# Designing a minibinder for a bacterial helix-turn-helix protein

The target is a bacterial protein containing an HTH cro/C1-type domain. Its site spans a long helix, the loop after it and the next, shorter helix, together with residues near the C-terminus.

Target sequence: MSFELVVKNGKTFALVPVTEYEDALAEMELHDDLRTFAAAKARLDAGEDEAIPLSIVTRRLSGENPVKIWREYRQITQEQLAQTSGVSRGMIGGIEAGHKQAGVATLKKLATALKCDFGNLA

Starting 67-residue binder: RPTLREAFEAFMRAVRSGAPPEELREAAIQFAAAVRRVTGSFLSIEEEELRPELGPEGAERVVRALE

In silico complex, binder last:
Amino acid sequence: MSFELVVKNGKTFALVPVTEYEDALAEMELHDDLRTFAAAKARLDAGEDEAIPLSIVTRRLSGENPVKIWREYRQITQEQLAQTSGVSRGMIGGIEAGHKQAGVATLKKLATALKCDFGNLA
Amino acid sequence: RPTLREAFEAFMRAVRSGAPPEELREAAIQFAAAVRRVTGSFLSIEEEELRPELGPEGAERVVRALE
Repeated sequence: MSFELVVKNGKTFALVPVTEYEDALAEMELHDDLRTFAAAKARLDAGEDEAIPLSIVTRRLSGENPVKIWREYRQITQEQLAQTSGVSRGMIGGIEAGHKQAGVATLKKLATALKCDFGNLA
Repeated sequence: RPTLREAFEAFMRAVRSGAPPEELREAAIQFAAAVRRVTGSFLSIEEEELRPELGPEGAERVVRALE
């Protein structure tokens, strides 16, 4: 494969049609997504990951707080989550209502207590 | 790469339009990849979750296409 070459300021550049550049990028991203999917499936099959249902994703997209989503998915109360996480019930309530912003340390405690990946809460 | 919302909307558009199996599968892979990038988790789409939108036969068709 060859491209039109342009020399400018002593440097050589290749001219690539924008559509061919965009098509190649899209193909690379699709291939990467396929590889990522296969790796995730292998980890799930090995028992190293947990599958999440579509409803967790749709609730997140609708703007619901992830801590609330996962707490309700695990079917526990704010008080139970406080007891297992060491985060006060008032802090949990504020986080779920959007009145308080959880820091990384707080989110890690909640993720451990909810038995979910940190990314599900961040 | 699409955002989580963009990948979700593209998947649901393919579902609602009755897209061919290979188009559904590609959209589902891109959606699942976006879920993985944002949350770290593997997305599992159950027939029951699609029934309100598609009815039982439509939901089954989509799940079968994703196998």

All structures and binding changes here come from computation, and none is confirmed by measurement. Each candidate edits the binder and is compared with the parent sequence, the best design so far.

## Helix 2 and the loop that follows

Is G40R+S41P predicted to enhance binding, reduce it or leave it unchanged? To reduce it greatly. Binder Ser41 rests against target Ile52 and hydrogen-bonds to Asn120, whereas the candidate finds no reliable binding position. Losing a flexible glycine or adding a rigid proline could each distort the loop.

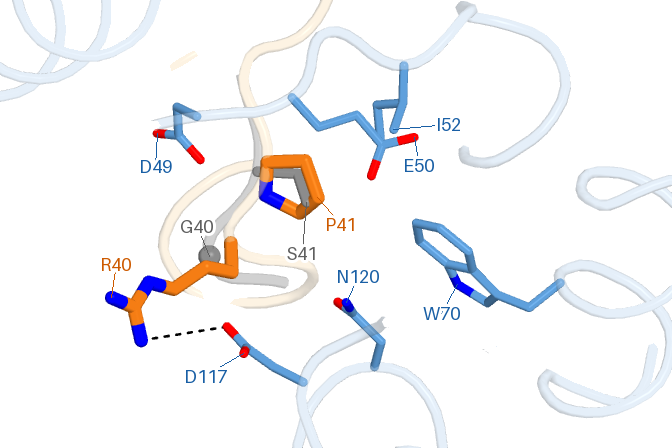
G40R+S41P near target Asp49, Ile52, Asp117 and Asn120, with old side chains gray, new ones orange and target residues blue. The close-ups each come from a single predicted structure, whose polar contacts are dashed; a bond that most other predictions lack is treated as absent in the text.

Does R37E+T39S bring stronger predicted binding? No, it weakens sharply. Binder Arg37's salt bridge to target Asp33 disappears with the charge reversal, and Ser39 lacks the threonine's backbone hydrogen bond to target Asn120. Their separate costs are unknown.

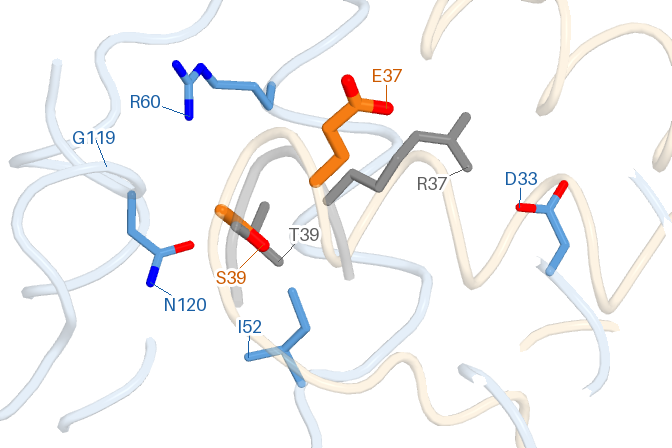
R37E+T39S with target Asp33, Ile52 and Asn120.

Does A33E retain, exceed or fall short of the parent sequence's modelled binding? It roughly retains it. The glutamate replaces a small contact with target Asp33 and brings like charges together, apparently at little net cost.

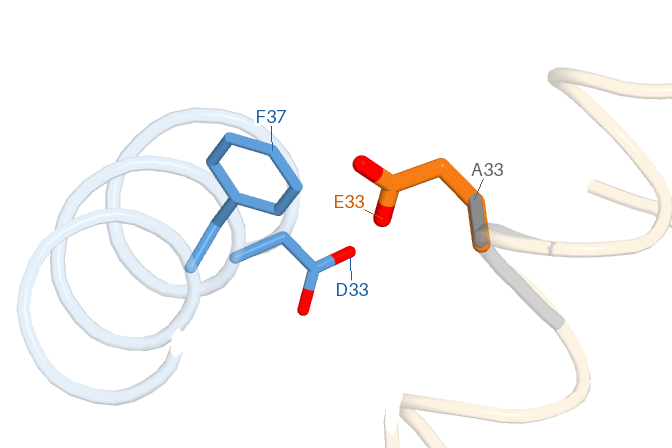
A33E beside target Asp33 and Phe37.

Does V38G+T39S+G55A lose predicted affinity? Yes, a great deal. Binder Val38's faint contact with target Arg60 goes, as does the hydrogen bond from position 39 to target Asn120, and the binder shifts. Position 55 stays off the interface. Glycine may also loosen helix 2.

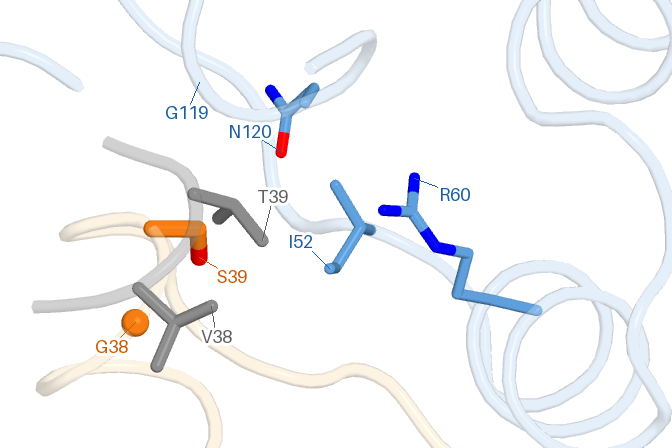
V38G and T39S near target Arg60 and Asn120.

Is T39V expected to raise or lower affinity? To lower it. Valine still touches target Asn120, but the backbone hydrogen bond is lost. Since the side chains are similar in shape, threonine's hydroxyl may help position this helix end.

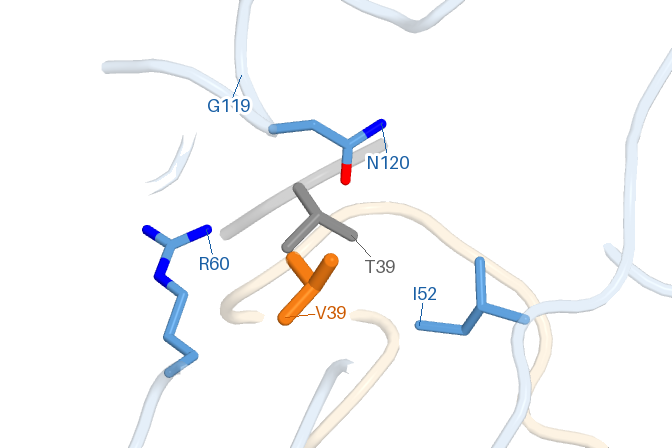
T39V among target Ile52, Arg60 and Asn120.

Is R5M+R36L+T39A computed to be favorable, unfavorable or neutral? Strongly unfavorable. Binder Met5 touches target Leu61 without the arginine's hydrogen bond, Leu36 trades a salt bridge with target Asp49 for contact with Phe37, and Ala39 only grazes target Asn120. Several polar links vanish together, and the binder moves.

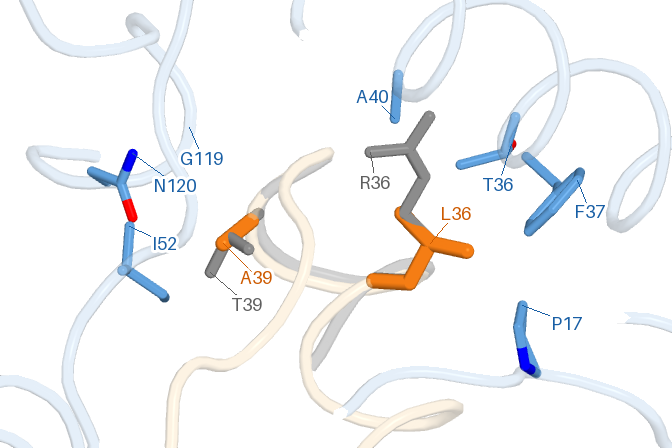
R36L and T39A near target Phe37, Ala40 and Asn120.

Does V38E+S41N strengthen modelled binding? Yes, and it becomes the parent sequence. Binder Asn41 preserves the serine's contacts with target Ile52 and Asn120. Glu38 only brushes target Arg60, though their charges are complementary. Binder Leu50 and Glu53 also reach target Leu54, so the gain may be partly indirect.

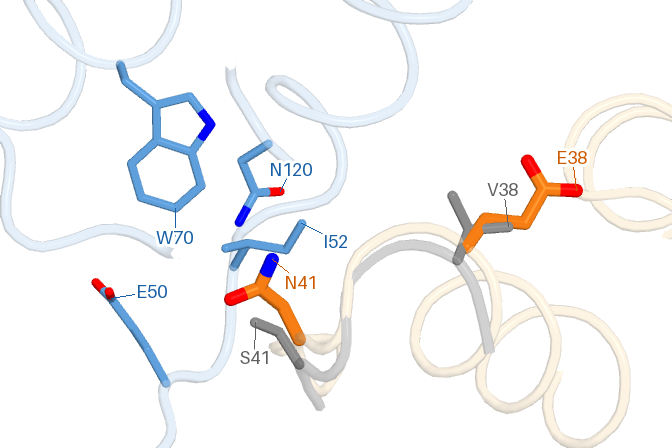
V38E+S41N, with target Glu50, Ile52, Trp70 and Asn120.

## Helix 3, the loop and helix 2

Does E46M+E53D match, beat or trail the parent sequence in predicted binding? It trails. Binder Glu53 lies against target Leu54, Ser55 and Thr58, hydrogen-bonding to the last. The shorter aspartate makes no lasting contact, perhaps for lack of reach, and the binder shifts. Position 46 stays clear of the target.

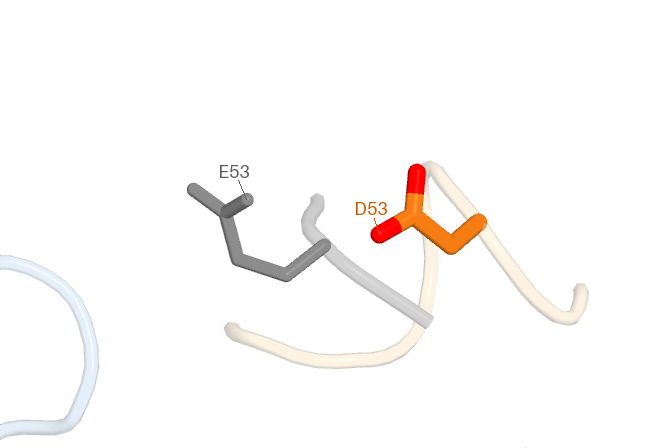
E53D, with no target residue near enough to draw.

Does A33L+L43R cost predicted affinity? Yes, heavily. Binder Leu33 newly touches target Asp33 and Thr36, and Arg43 pairs with target Asp49. However, the binder moves and its Val35 leaves target Val57, suggesting that the larger side chains disturb the existing fit.

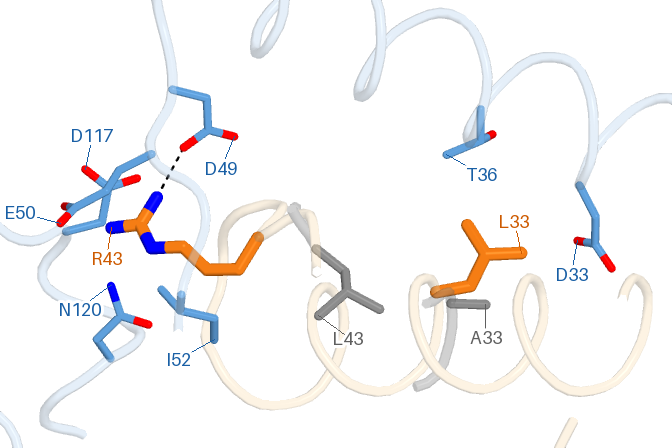
A33L+L43R with target Asp33, Thr36, Asp49 and Ile52.

Is T39F+S44V expected to help or hurt binding? To hurt it. Both binder positions keep their backbone hydrogen bonds, and Phe39 adds contact with target Val57. Binder Phe42 and Leu50 lose some packing, but the contacts give no clear explanation.

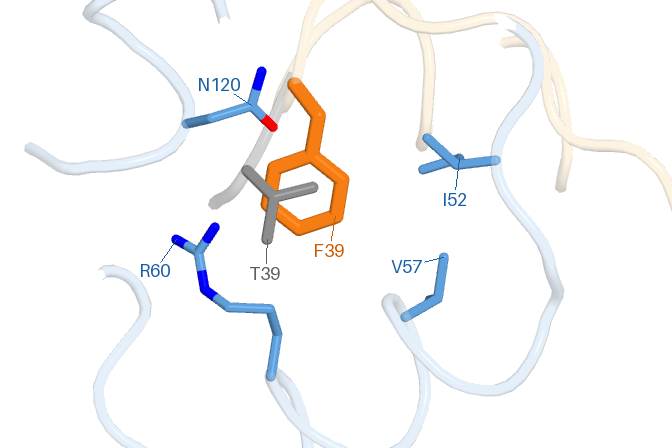
T39F among target Val57, Arg60 and Asn120.

Is A33S+N41D predicted to be enhancing, reducing or neutral? Reducing. Binder position 33 has little contact either way. Asp41 keeps the asparagine's contacts but puts a negative charge near target Asp117, so repulsion is a plausible cause.

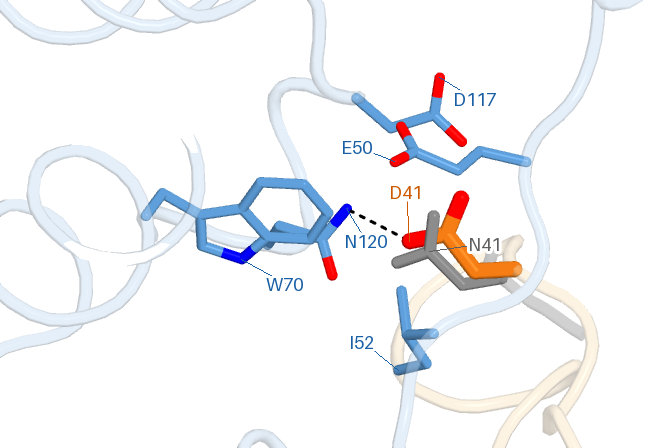
N41D beside target Ile52, Asp117 and Asn120.

## Along the target's long helix

Does R36Y give tighter computed binding? Yes, and the edit is carried forward. In the parent sequence, binder Arg36 has no persistent partner. Tyrosine covers target Ala40 and hydrogen-bonds to Arg43 and Asp49. A neutral ring with a hydroxyl probably suits this mix of a small hydrophobic patch and opposite charges.

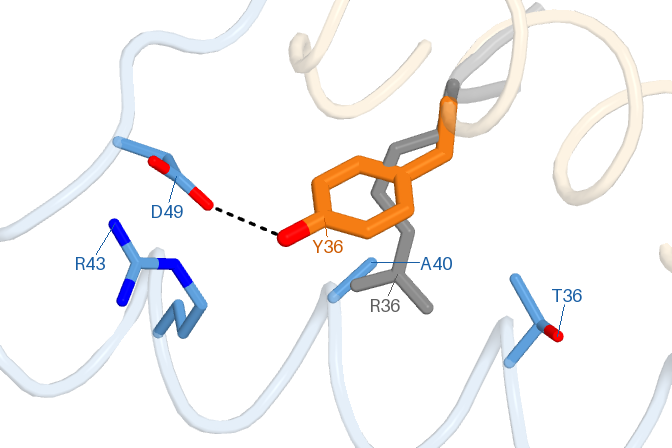
R36Y with target Thr36, Ala40, Arg43 and Asp49.

Does R37V+E38Y+S44T keep, surpass or fall below the parent sequence's predicted affinity? It falls below. Binder Arg37 loses its salt bridges to target Asp32 and Asp33, and Glu38 its bridge to target Arg60. The binder shifts, with Thr44 now meeting target Phe13, Ala14 and Leu15, which apparently does not compensate.

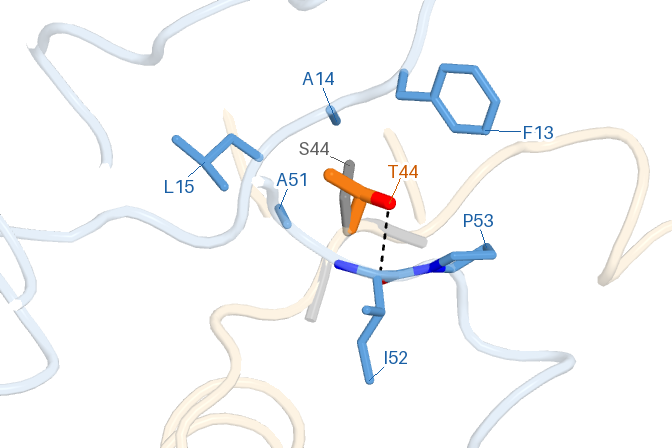
S44T near target Phe13, Ala14, Leu15 and Ile52.

Does R1H lose modelled affinity? No, it is about preserved. Histidine hydrogen-bonds to target Asp32 in place of arginine's salt bridges to Asp32 and Asp33. Those bridges at the binder's tip seem dispensable.

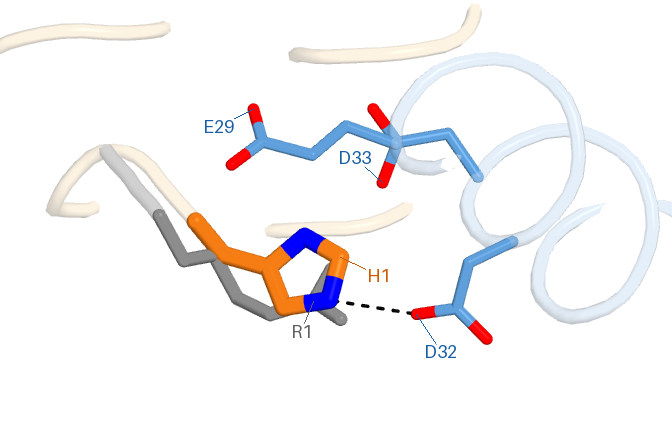
R1H beside target Glu29, Asp32 and Asp33.

Is F42I expected to increase or decrease affinity? To decrease it. Binder Phe42 nestles among target Phe37, Ala40, Lys41 and Leu44. Isoleucine loses Phe37, Lys41 and a backbone hydrogen bond to target Glu50, suggesting that a broad ring fills this spot better.

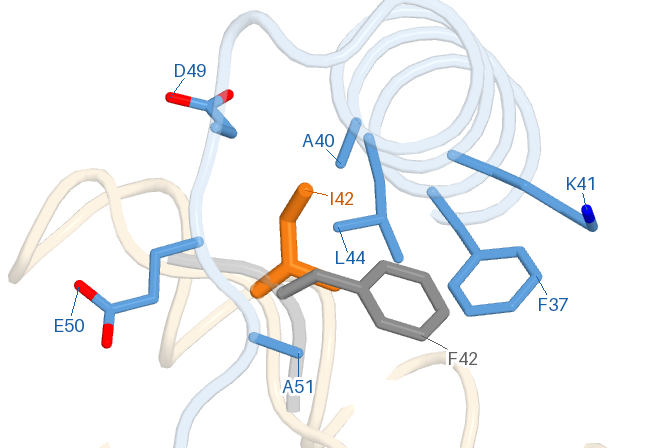
F42I among target Phe37, Ala40, Lys41 and Leu44.

Is E26Q computed to be beneficial, harmful or neutral? Neutral. Both side chains lie against target Leu30, so the charge here seems to matter little.

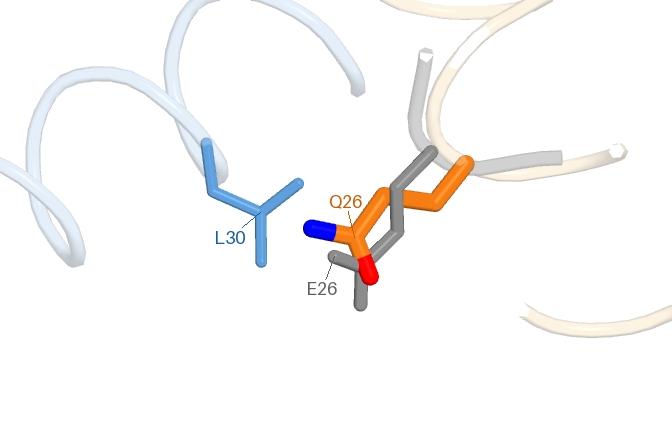
E26Q beside target Leu30.

## The target's loop and flanking helices

Does Y36A+T39S+E49S improve predicted binding? No, it about matches the parent sequence. The binder gives up Tyr36's hydrogen bonds, Thr39's bond to target Asn120 and Glu49's bonds to the target backbone. Meanwhile, binder Leu43, Leu50 and Glu53 gain contact with target Leu54, which may offset those losses.

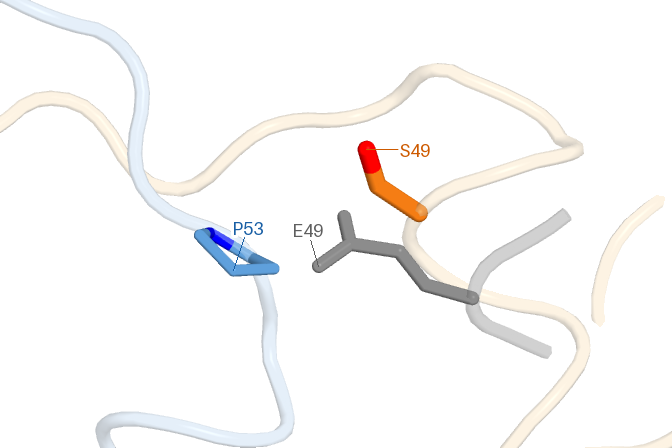
E49S beside target Pro53.

Does F42Y hold, exceed or fall short of the parent sequence's modelled affinity? It holds it. Tyrosine keeps the phenylalanine's contacts and also touches target Ala51, consistent with the ring being what matters.

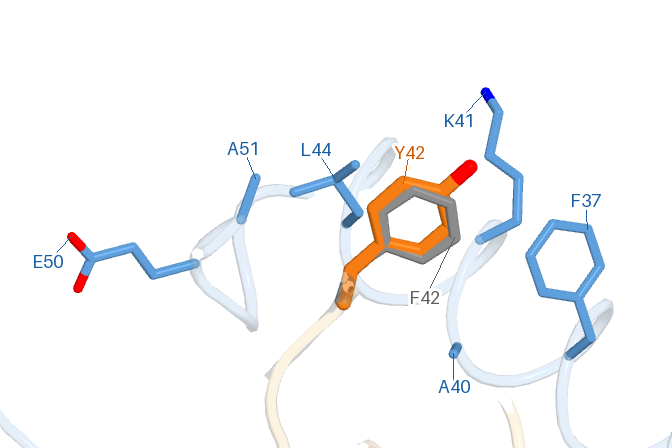
F42Y among target Phe37, Lys41, Leu44 and Ala51.

Does A7R+Q30R+E49S lose predicted affinity? No, it gains, and the edits are kept. Binder positions 7 and 30, previously with little or no contact, both form salt bridges to target Asp33, and Arg30 also lies against target Leu30. Ser49 keeps contact with target Pro53 but drops the glutamate's hydrogen bonds, while binder Leu43 and Leu50 reach target Leu54. Charge pairing and packing could both contribute.

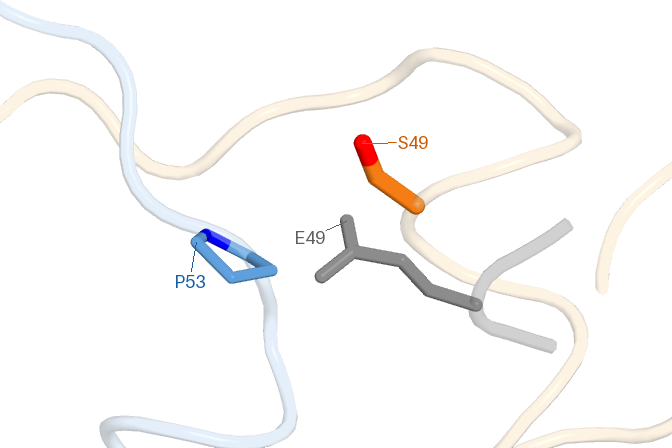
E49S next to target Pro53.

## What the target wants from a binder

The best design carries A7R+Q30R+R36Y+V38E+S41N+E49S. It is predicted to bind far better than the start, with a confidently modelled interface.

Final sequence: RPTLRERFEAFMRAVRSGAPPEELREAAIRFAAAVYRETGNFLSIEEESLRPELGPEGAERVVRALE

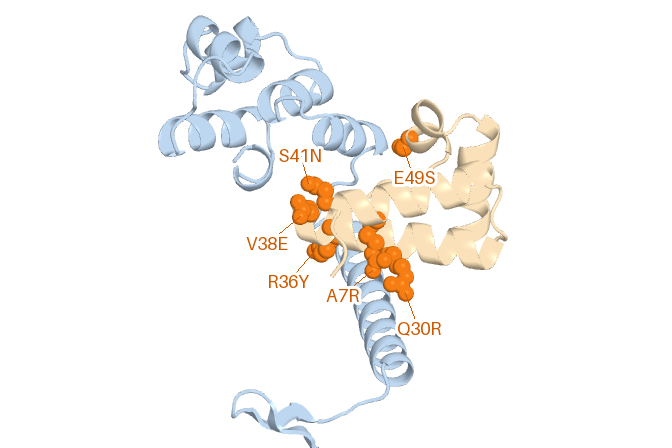
The final complex, with the target pale blue, the binder pale orange and the changed side chains as orange spheres.

The predictions favor a hydrophobic center with matched charges around it. Binder Leu4, Phe8, Phe31 and Val35 cover target Leu54, Val57 and Leu61, and binder Ile29 and Ala32 meet target Phe37, though no edit tests these positions. Binder position 42 is best aromatic, and the backbone at 42 and 44 pairs with target Ile52.

Single edits support tyrosine over arginine at binder position 36 and threonine over valine at 39, although one combination tolerates losing both. Combined edits suggest arginines at 7, 30 and 37 facing target Asp33, glutamate at 38 facing target Arg60, a neutral polar residue at 41, and glutamate at 53 reaching target Thr58. Binder positions 1 and 26 accept the substitutions tried.

The predictions argue against isoleucine at binder position 42 and, less certainly, against proline or aspartate at 41, removing Arg37, or enlarging 33 and 43 together. New contacts appear to help only when the surrounding fit survives.